Q: What is the starting design, and how does it sit on its target?

The target, a CdiI immunity protein domain-containing protein from Agrobacterium: MSNTTIIERIKTTWYDFSVGELALTAFIDNYHRDVDAPEGLPYPLIVEAREIAHELQALVWAIKEDCVVDTLPAFRSLTAWIAKVQALRN

The starting nanobody, numbered sequentially rather than by an antibody scheme: QVQLQESGGGLVQAGGSLRLSCAASERTLSRYVVGWFRQGPGKEREFAAAINYALGTTYYADSVKGRFTISRDNDKNTVYLQMNSLKPDDTAVYYCAAVSLLFATGITDPSKYSYWGQGTQVTVSS

Co-folded model of the target and the binder:
Amino acid sequence: MSNTTIIERIKTTWYDFSVGELALTAFIDNYHRDVDAPEGLPYPLIVEAREIAHELQALVWAIKEDCVVDTLPAFRSLTAWIAKVQALRN
Amino acid sequence: QVQLQESGGGLVQAGGSLRLSCAASERTLSRYVVGWFRQGPGKEREFAAAINYALGTTYYADSVKGRFTISRDNDKNTVYLQMNSLKPDDTAVYYCAAVSLLFATGITDPSKYSYWGQGTQVTVSS
């Protein structure tokens, strides 16, 4: 699967999660696989994506354990990461 | 374990406006999708609007698009439904519902929601 196809899948699944059509757990499973696959991304962005995937998984565990947790930092990080990747047309 | 309470229903003339509130307790709404559903006389419960509380992303049924606005106030752990240009067909009991972001799919399907308020009556007279 090409880098363009993988990035579009990440964007689409994030949108589907944001509008309640995809569970957070399903998004994270897809994101984990996708962030290990894309060729042509700068290595720092790949590292950042893996850290975000880890943060999201920790959120899932915290919510399952009924812990007090703020969802926004990880969600903002993912939104910002998508914007960085979209900007890499050059 | 989130507890939901609707308010703001009442009687209004056609063309008028009402604002419904759904206040949550026991848990913050930031881990939920919150939806509004309505049930008119002799009708099945139908989807009106939903919001991803944390992200603020919204979705609307075609029948209310452009007339209803769903929003939230993070400081008050509350979701609102602003209903403008009301019609007699909007007469219904309006229910607030929530489902965890972990599992939320098919947000227009009432069977996908885990927590429900008691409902508030909206009556639109001609």

A: All structures and binding outcomes here are computed, not measured. In CDR1, the binder's R27 and R31 form salt bridges with the target's D66. In CDR2, L55 rests against the target's W14, F17, S18 and F75. In CDR3, L101 meets the target's F17 and F75, L102 lies against its T25, V60, I63 and K64, and the binder's backbone hydrogen bonds to its G20, A23 and L24.

Q: The first round changes the binder's T to G at position 57 and S to R at position 100. What happens?

A: The pair is predicted to be very damaging, and no reliable pose emerges. Glycine removes the side chain that lay against the target's S18 and V19, while arginine may be too large where serine only grazed its I63. The starting design stays.

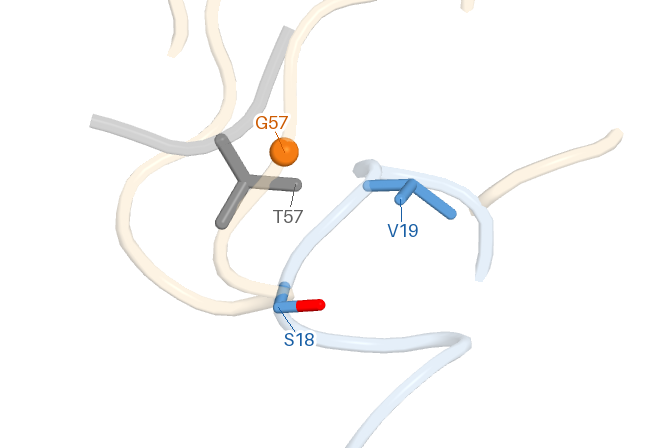
T to G at position 57 near the target's S18 and V19 (blue), with the old side chain gray and the new residue orange, the variant laid onto the earlier pose. The close-ups each come from a single predicted structure, whose polar contacts are dashed; the description keeps to bonds found in a majority of the models.

Q: What about R to H at position 27 with F to L at position 103?

A: These are predicted to be tolerated, with no real change, and are not kept. Histidine replaces the salt bridge to the target's D66 with a hydrogen bond, which may be enough. Either residue at position 103 only brushes the target's A23.

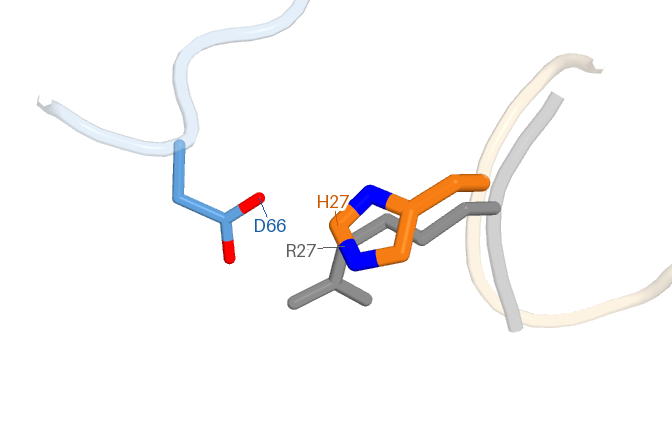
R to H at position 27, beside the target's D66.

Q: And L to V at position 55 with L to F at position 102?

A: That is a large predicted loss, so both are dropped. The model cannot place this variant with confidence. Valine may fall short of the target's W14, F17 and F75, and phenylalanine may crowd its V60 and I63.

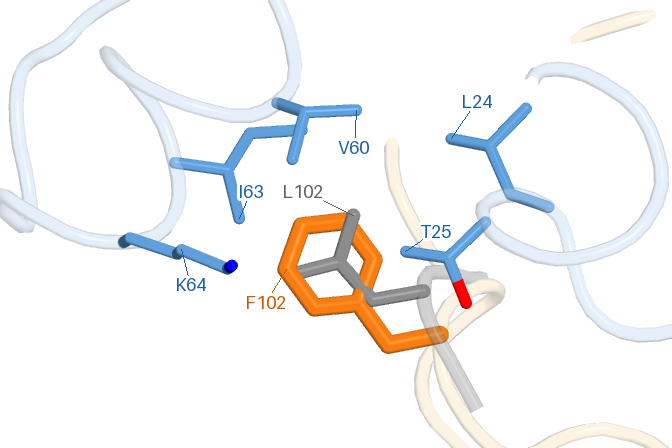
L to F at position 102, with the target's L24, T25, V60, I63 and K64.

Q: How do A to G at position 54 and L to I at position 55 fare?

A: They are expected to reduce affinity and are set aside. Without alanine's methyl group, position 54 hardly reaches the target's F75. Isoleucine keeps leucine's partners, though its branch near the backbone may fit them less well. The binder's T105 also loses its packing on the target's A23.

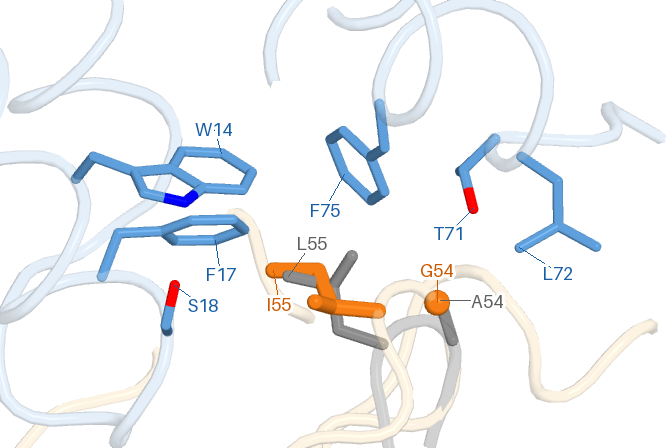
L to I at position 55 and A to G at position 54, with the target's W14, F17, S18 and F75.

Q: What follows from A to T at position 54 and G to L at position 106?

A: The variant is expected to be a much weaker binder and is discarded. Threonine still meets the target's F75, but position 106 loses its backbone hydrogen bond to the target's G20, perhaps because that bond needs glycine's flexibility. Farther away, the binder's R31 loses its salt bridge and L101 leaves the target's F75.

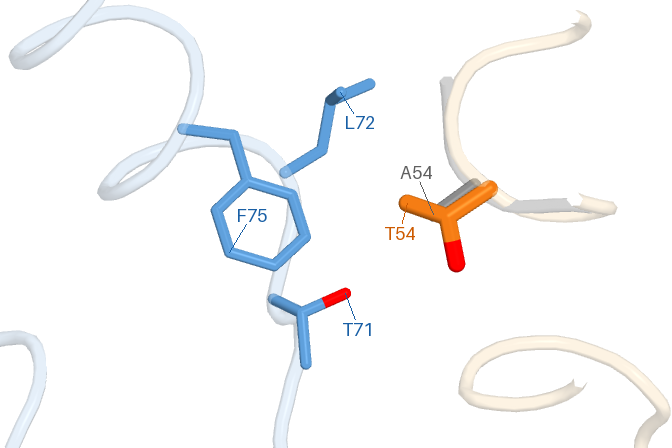
A to T at position 54, near the target's T71, L72 and F75.

Q: Next come V to M at position 33 and T to E at position 105. What is the result?

A: A predicted gain makes this the best design so far. Valine scarcely reached the target's G20, whereas the longer methionine settles against both V19 and G20. Glutamate gives up threonine's packing on the target's E21, L22 and A23. The contacts point to methionine as the likelier contributor, though the two are not separated.

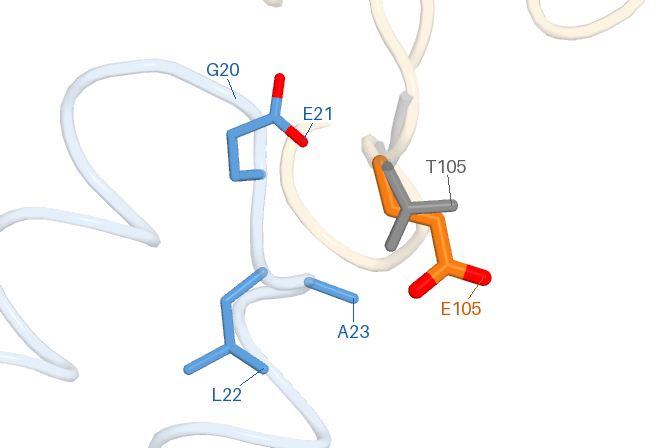
T to E at position 105, beside the target's G20, E21, L22 and A23.

Q: On that design, what do S to L at position 30 and L to Y at position 101 do?

A: Together they are expected to hurt, and neither is retained. L30 touches the target's L72 but loses the backbone hydrogen bond to its T71, and the binder's L102 parts from the target's T25. Tyrosine preserves leucine's contacts, so position 30 may be the more costly change.

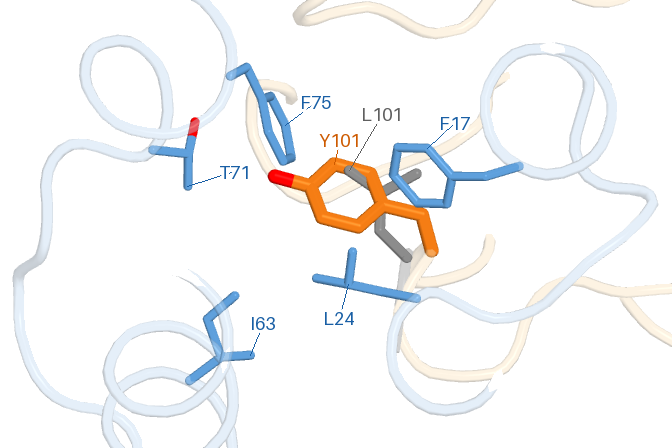
L to Y at position 101, with the target's F17, L24 and F75.

Q: What about F to G at position 103 and E to T at position 105?

A: The prediction is essentially unchanged, so the best design so far stands. Threonine packs against the target's L22 and makes a backbone hydrogen bond to its G20, while the binder's L102 loses packing on the target's T25. Removing the ring at position 103 apparently costs little, consistent with its marginal contact.

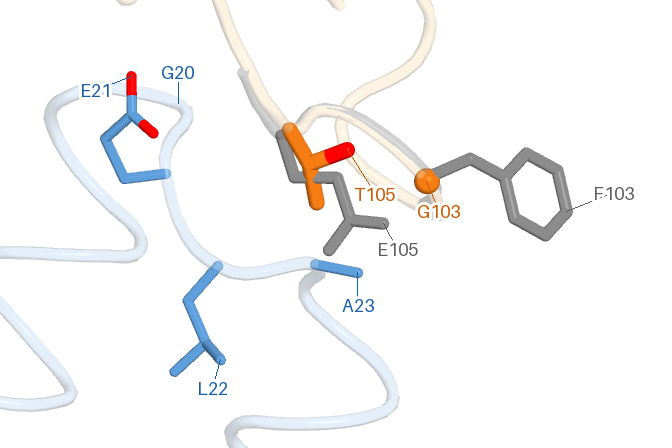
E to T at position 105 and F to G at position 103, along the target's G20 to A23.

Q: And R to I at position 31, again with E to T at position 105?

A: This is predicted to be tolerated, without improvement, and is not adopted. Isoleucine keeps contact with the target's I63 but forfeits the salt bridge to D66 and the hydrogen bond to C67. Threonine's renewed packing on the target's L22 and A23 may compensate, or those polar bonds may add little.

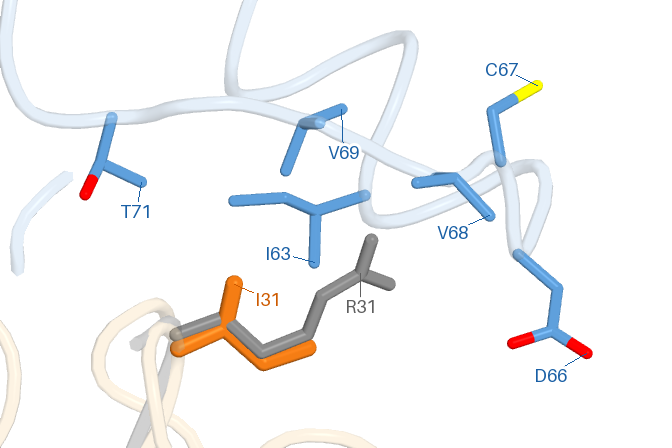
R to I at position 31, with the target's I63, D66 and C67.

Q: What comes of N to D at position 52, A to D at position 54, L to V at position 55 and G to N at position 106?

A: The set is expected to reduce affinity sharply and is rejected. No dependable pose remains. The binder's N52 hydrogen bonded to the backbone of the target's S18, and A54 and L55 covered its F75. Added charge beside that oily patch, a shorter side chain or the lost glycine could each contribute.

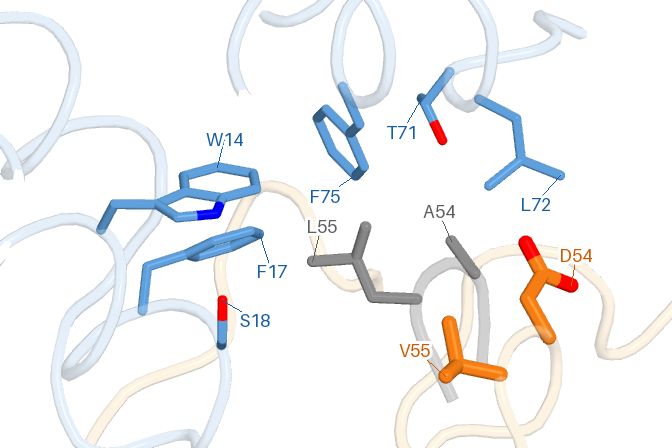
L to V at position 55 and A to D at position 54, near the target's W14, F17, S18 and F75.

Q: How about L to F at position 55 with S to N at position 100?

A: A large predicted loss rules them out, and the pose is uncertain. Phenylalanine might seem suited to the target's aromatic W14, F17 and F75, but it may not fit leucine's space. Asparagine also adds bulk near the target's I63.

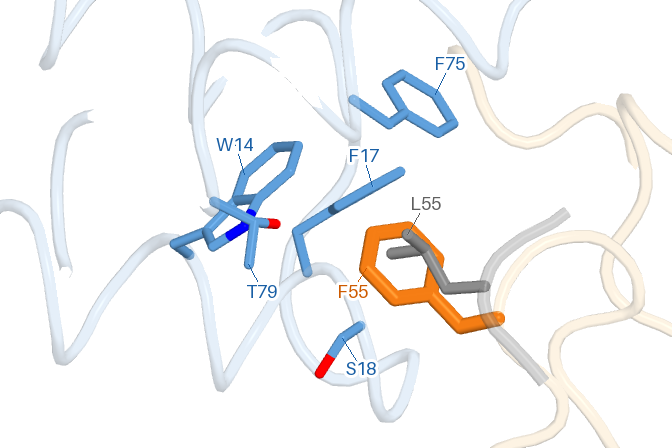
L to F at position 55, with the target's W14, F17, S18 and F75.

Q: What happens with S to T at position 30, R to V at position 31, N to L at position 52 and A to S at position 104?

A: They are predicted to be severely damaging and go no further. No trustworthy pose is found. The original residues hydrogen bonded to the target's T71, C67, S18 and A23, respectively. Valine and leucine cannot make side-chain hydrogen bonds, but no single cause can be picked out.

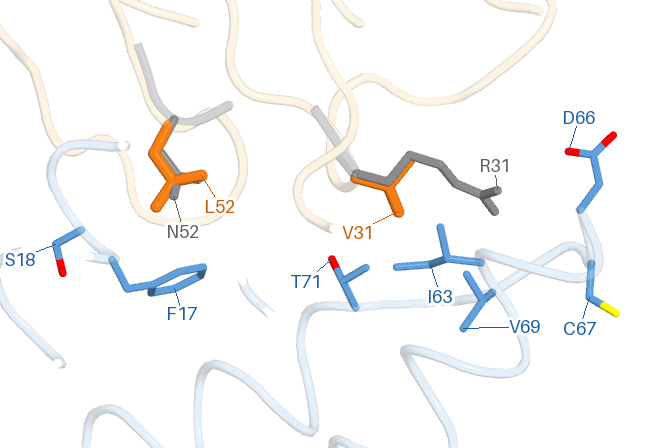
R to V at position 31 and N to L at position 52, near the target's S18, I63, D66 and C67.

Q: And S to G at position 30 with T to S at position 57?

A: This variant is expected to be a stronger binder and becomes the best design so far. G30 keeps the backbone hydrogen bond to the target's T71, and S57 still rests on its S18. The unchanged contacts do not explain the gain.

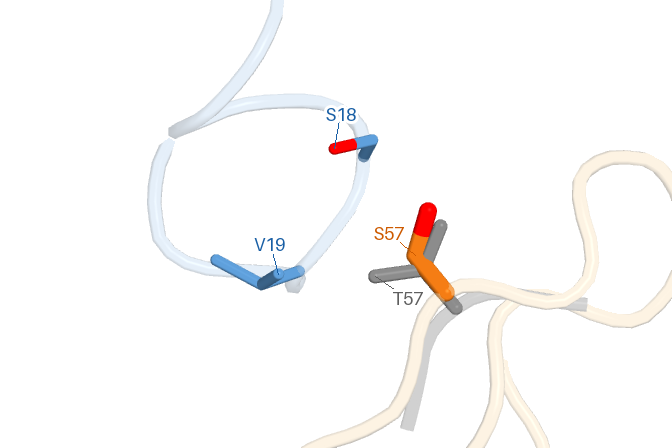
T to S at position 57, beside the target's S18 and V19.

Q: What of R to Y at position 27, L to F at position 55, S to W at position 100 and L to Q at position 102?

A: These are expected to hurt badly and are abandoned. The binder adopts a different pose, with F55 against the target's E51, I52, E55 and S77, and Q102 against its H54. Y27 and W100 find no lasting partner. Added bulk and the loss of both leucines plausibly spoil the original fit.

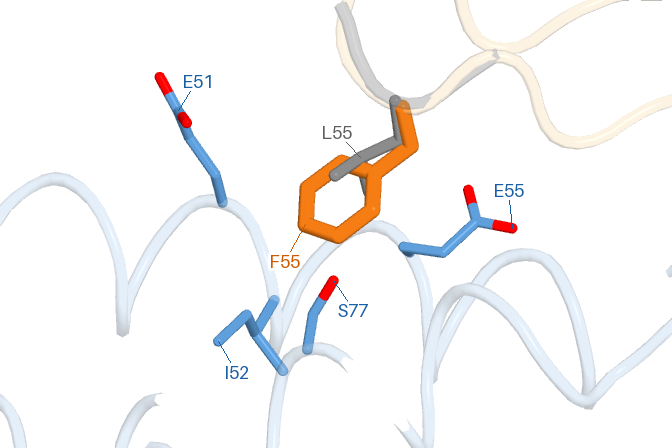
L to F at position 55, with the target's E51, I52, E55 and S77, the old binder laid onto the new pose.

Q: What about S to T at position 57, L to Y at position 101, F to D at position 103 and I to P at position 107?

A: The combination is predicted to be advantageous and is now the best design so far. Proline trades isoleucine's contact with the target's G20 for V19 and E21, and may stiffen the loop. The binder's A104 gains packing on the target's G20, although L102 loses its hydrogen bond to the target's T25. T57, Y101 and D103 keep their predecessors' contacts. No substitution can be credited alone, but tyrosine evidently can be accommodated.

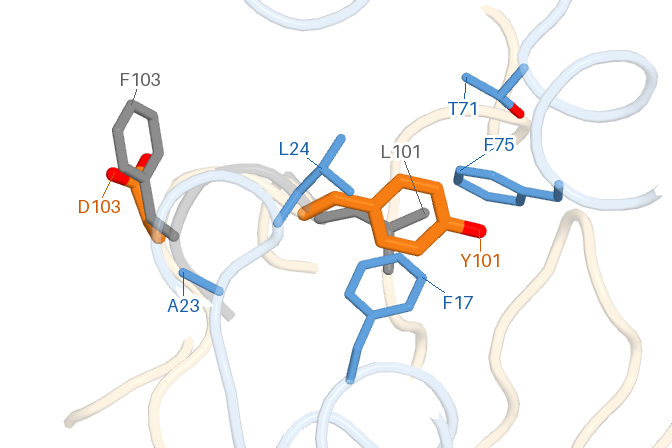
L to Y at position 101 and F to D at position 103, with the target's F17, A23, L24 and F75.

Q: How does it fare with M to V at position 33, A to G at position 54, L to I at position 55 and E to P at position 105?

A: Affinity is expected to fall steeply, so none is kept. The pose shifts: I55 moves to the target's E51, E55, P73 and A74, and P105 to its W61. V33 and G54 have no stable contact, and the backbone hydrogen bonds to the target's G20 and A23 vanish. Several supports were probably weakened at once.

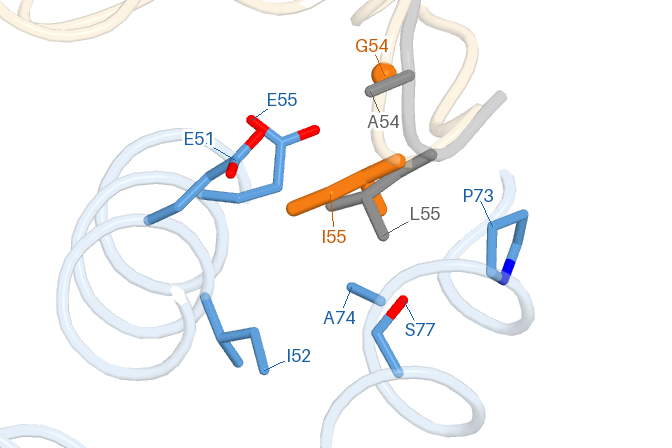
L to I at position 55 and A to G at position 54, near the target's E51, E55, P73 and A74, the old binder laid onto the new pose.

Q: And L to H at position 102 with E to P at position 105?

A: This is a large predicted loss, with no credible pose, and both are discarded. Histidine puts a polar ring where leucine met the target's V60, I63 and K64. Proline may distort the backbone between the binder's A104 and G106, both hydrogen bonded to the target.

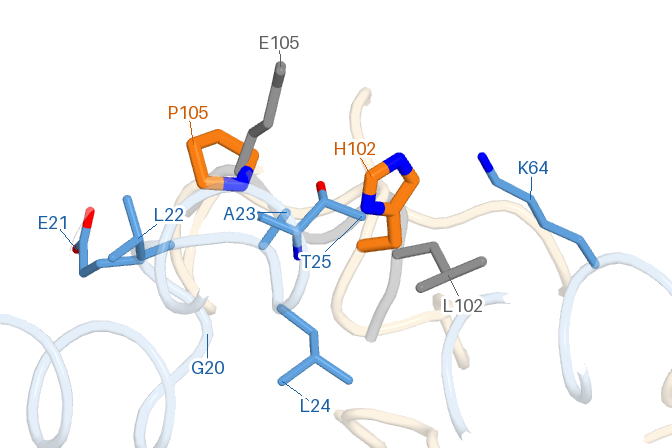
L to H at position 102 and E to P at position 105, near the target's G20 to T25 and K64, the variant laid onto the earlier pose.

Q: Which design is best overall?

A: The one from round 15, which carries G30, M33, Y101, D103, E105 and P107. It is expected to be a much stronger binder than the start, and its interface is modelled with confidence.

Its sequence: QVQLQESGGGLVQAGGSLRLSCAASERTLGRYMVGWFRQGPGKEREFAAAINYALGTTYYADSVKGRFTISRDNDKNTVYLQMNSLKPDDTAVYYCAAVSYLDAEGPTDPSKYSYWGQGTQVTVSS

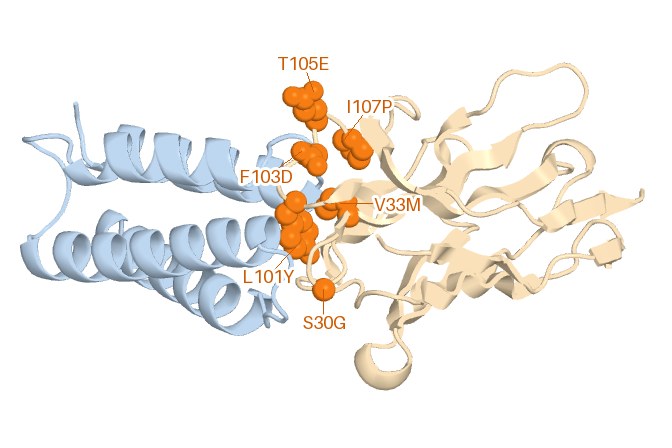
The whole final complex, with the target pale blue, the binder pale orange and the side chains that differ from the start as orange spheres.

Q: What does this target want from a binder?

A: The predictions favor leucine at binder position 55, against the target's W14, F17 and F75, supported by A54 and by leucine or tyrosine at position 101. They also favor leucine at position 102, against the target's V60 and I63. Every variant replacing L55 or L102 is a predicted loss, though each carries other substitutions too.

Along the target's V19 to L24, they favor packing from the binder's M33 and P107 and backbone hydrogen bonds from positions 101, 104 and 106, with glycine at 106. Small residues suit binder positions 30 and 100, asparagine suits 52, and serine or threonine suits 57. Position 103 is permissive, and either salt bridge to the target's D66 appears replaceable.

The predictions argue against reshaping the two leucines, adding bulk at position 100, placing charge beside the target's aromatic patch, or putting proline at position 105.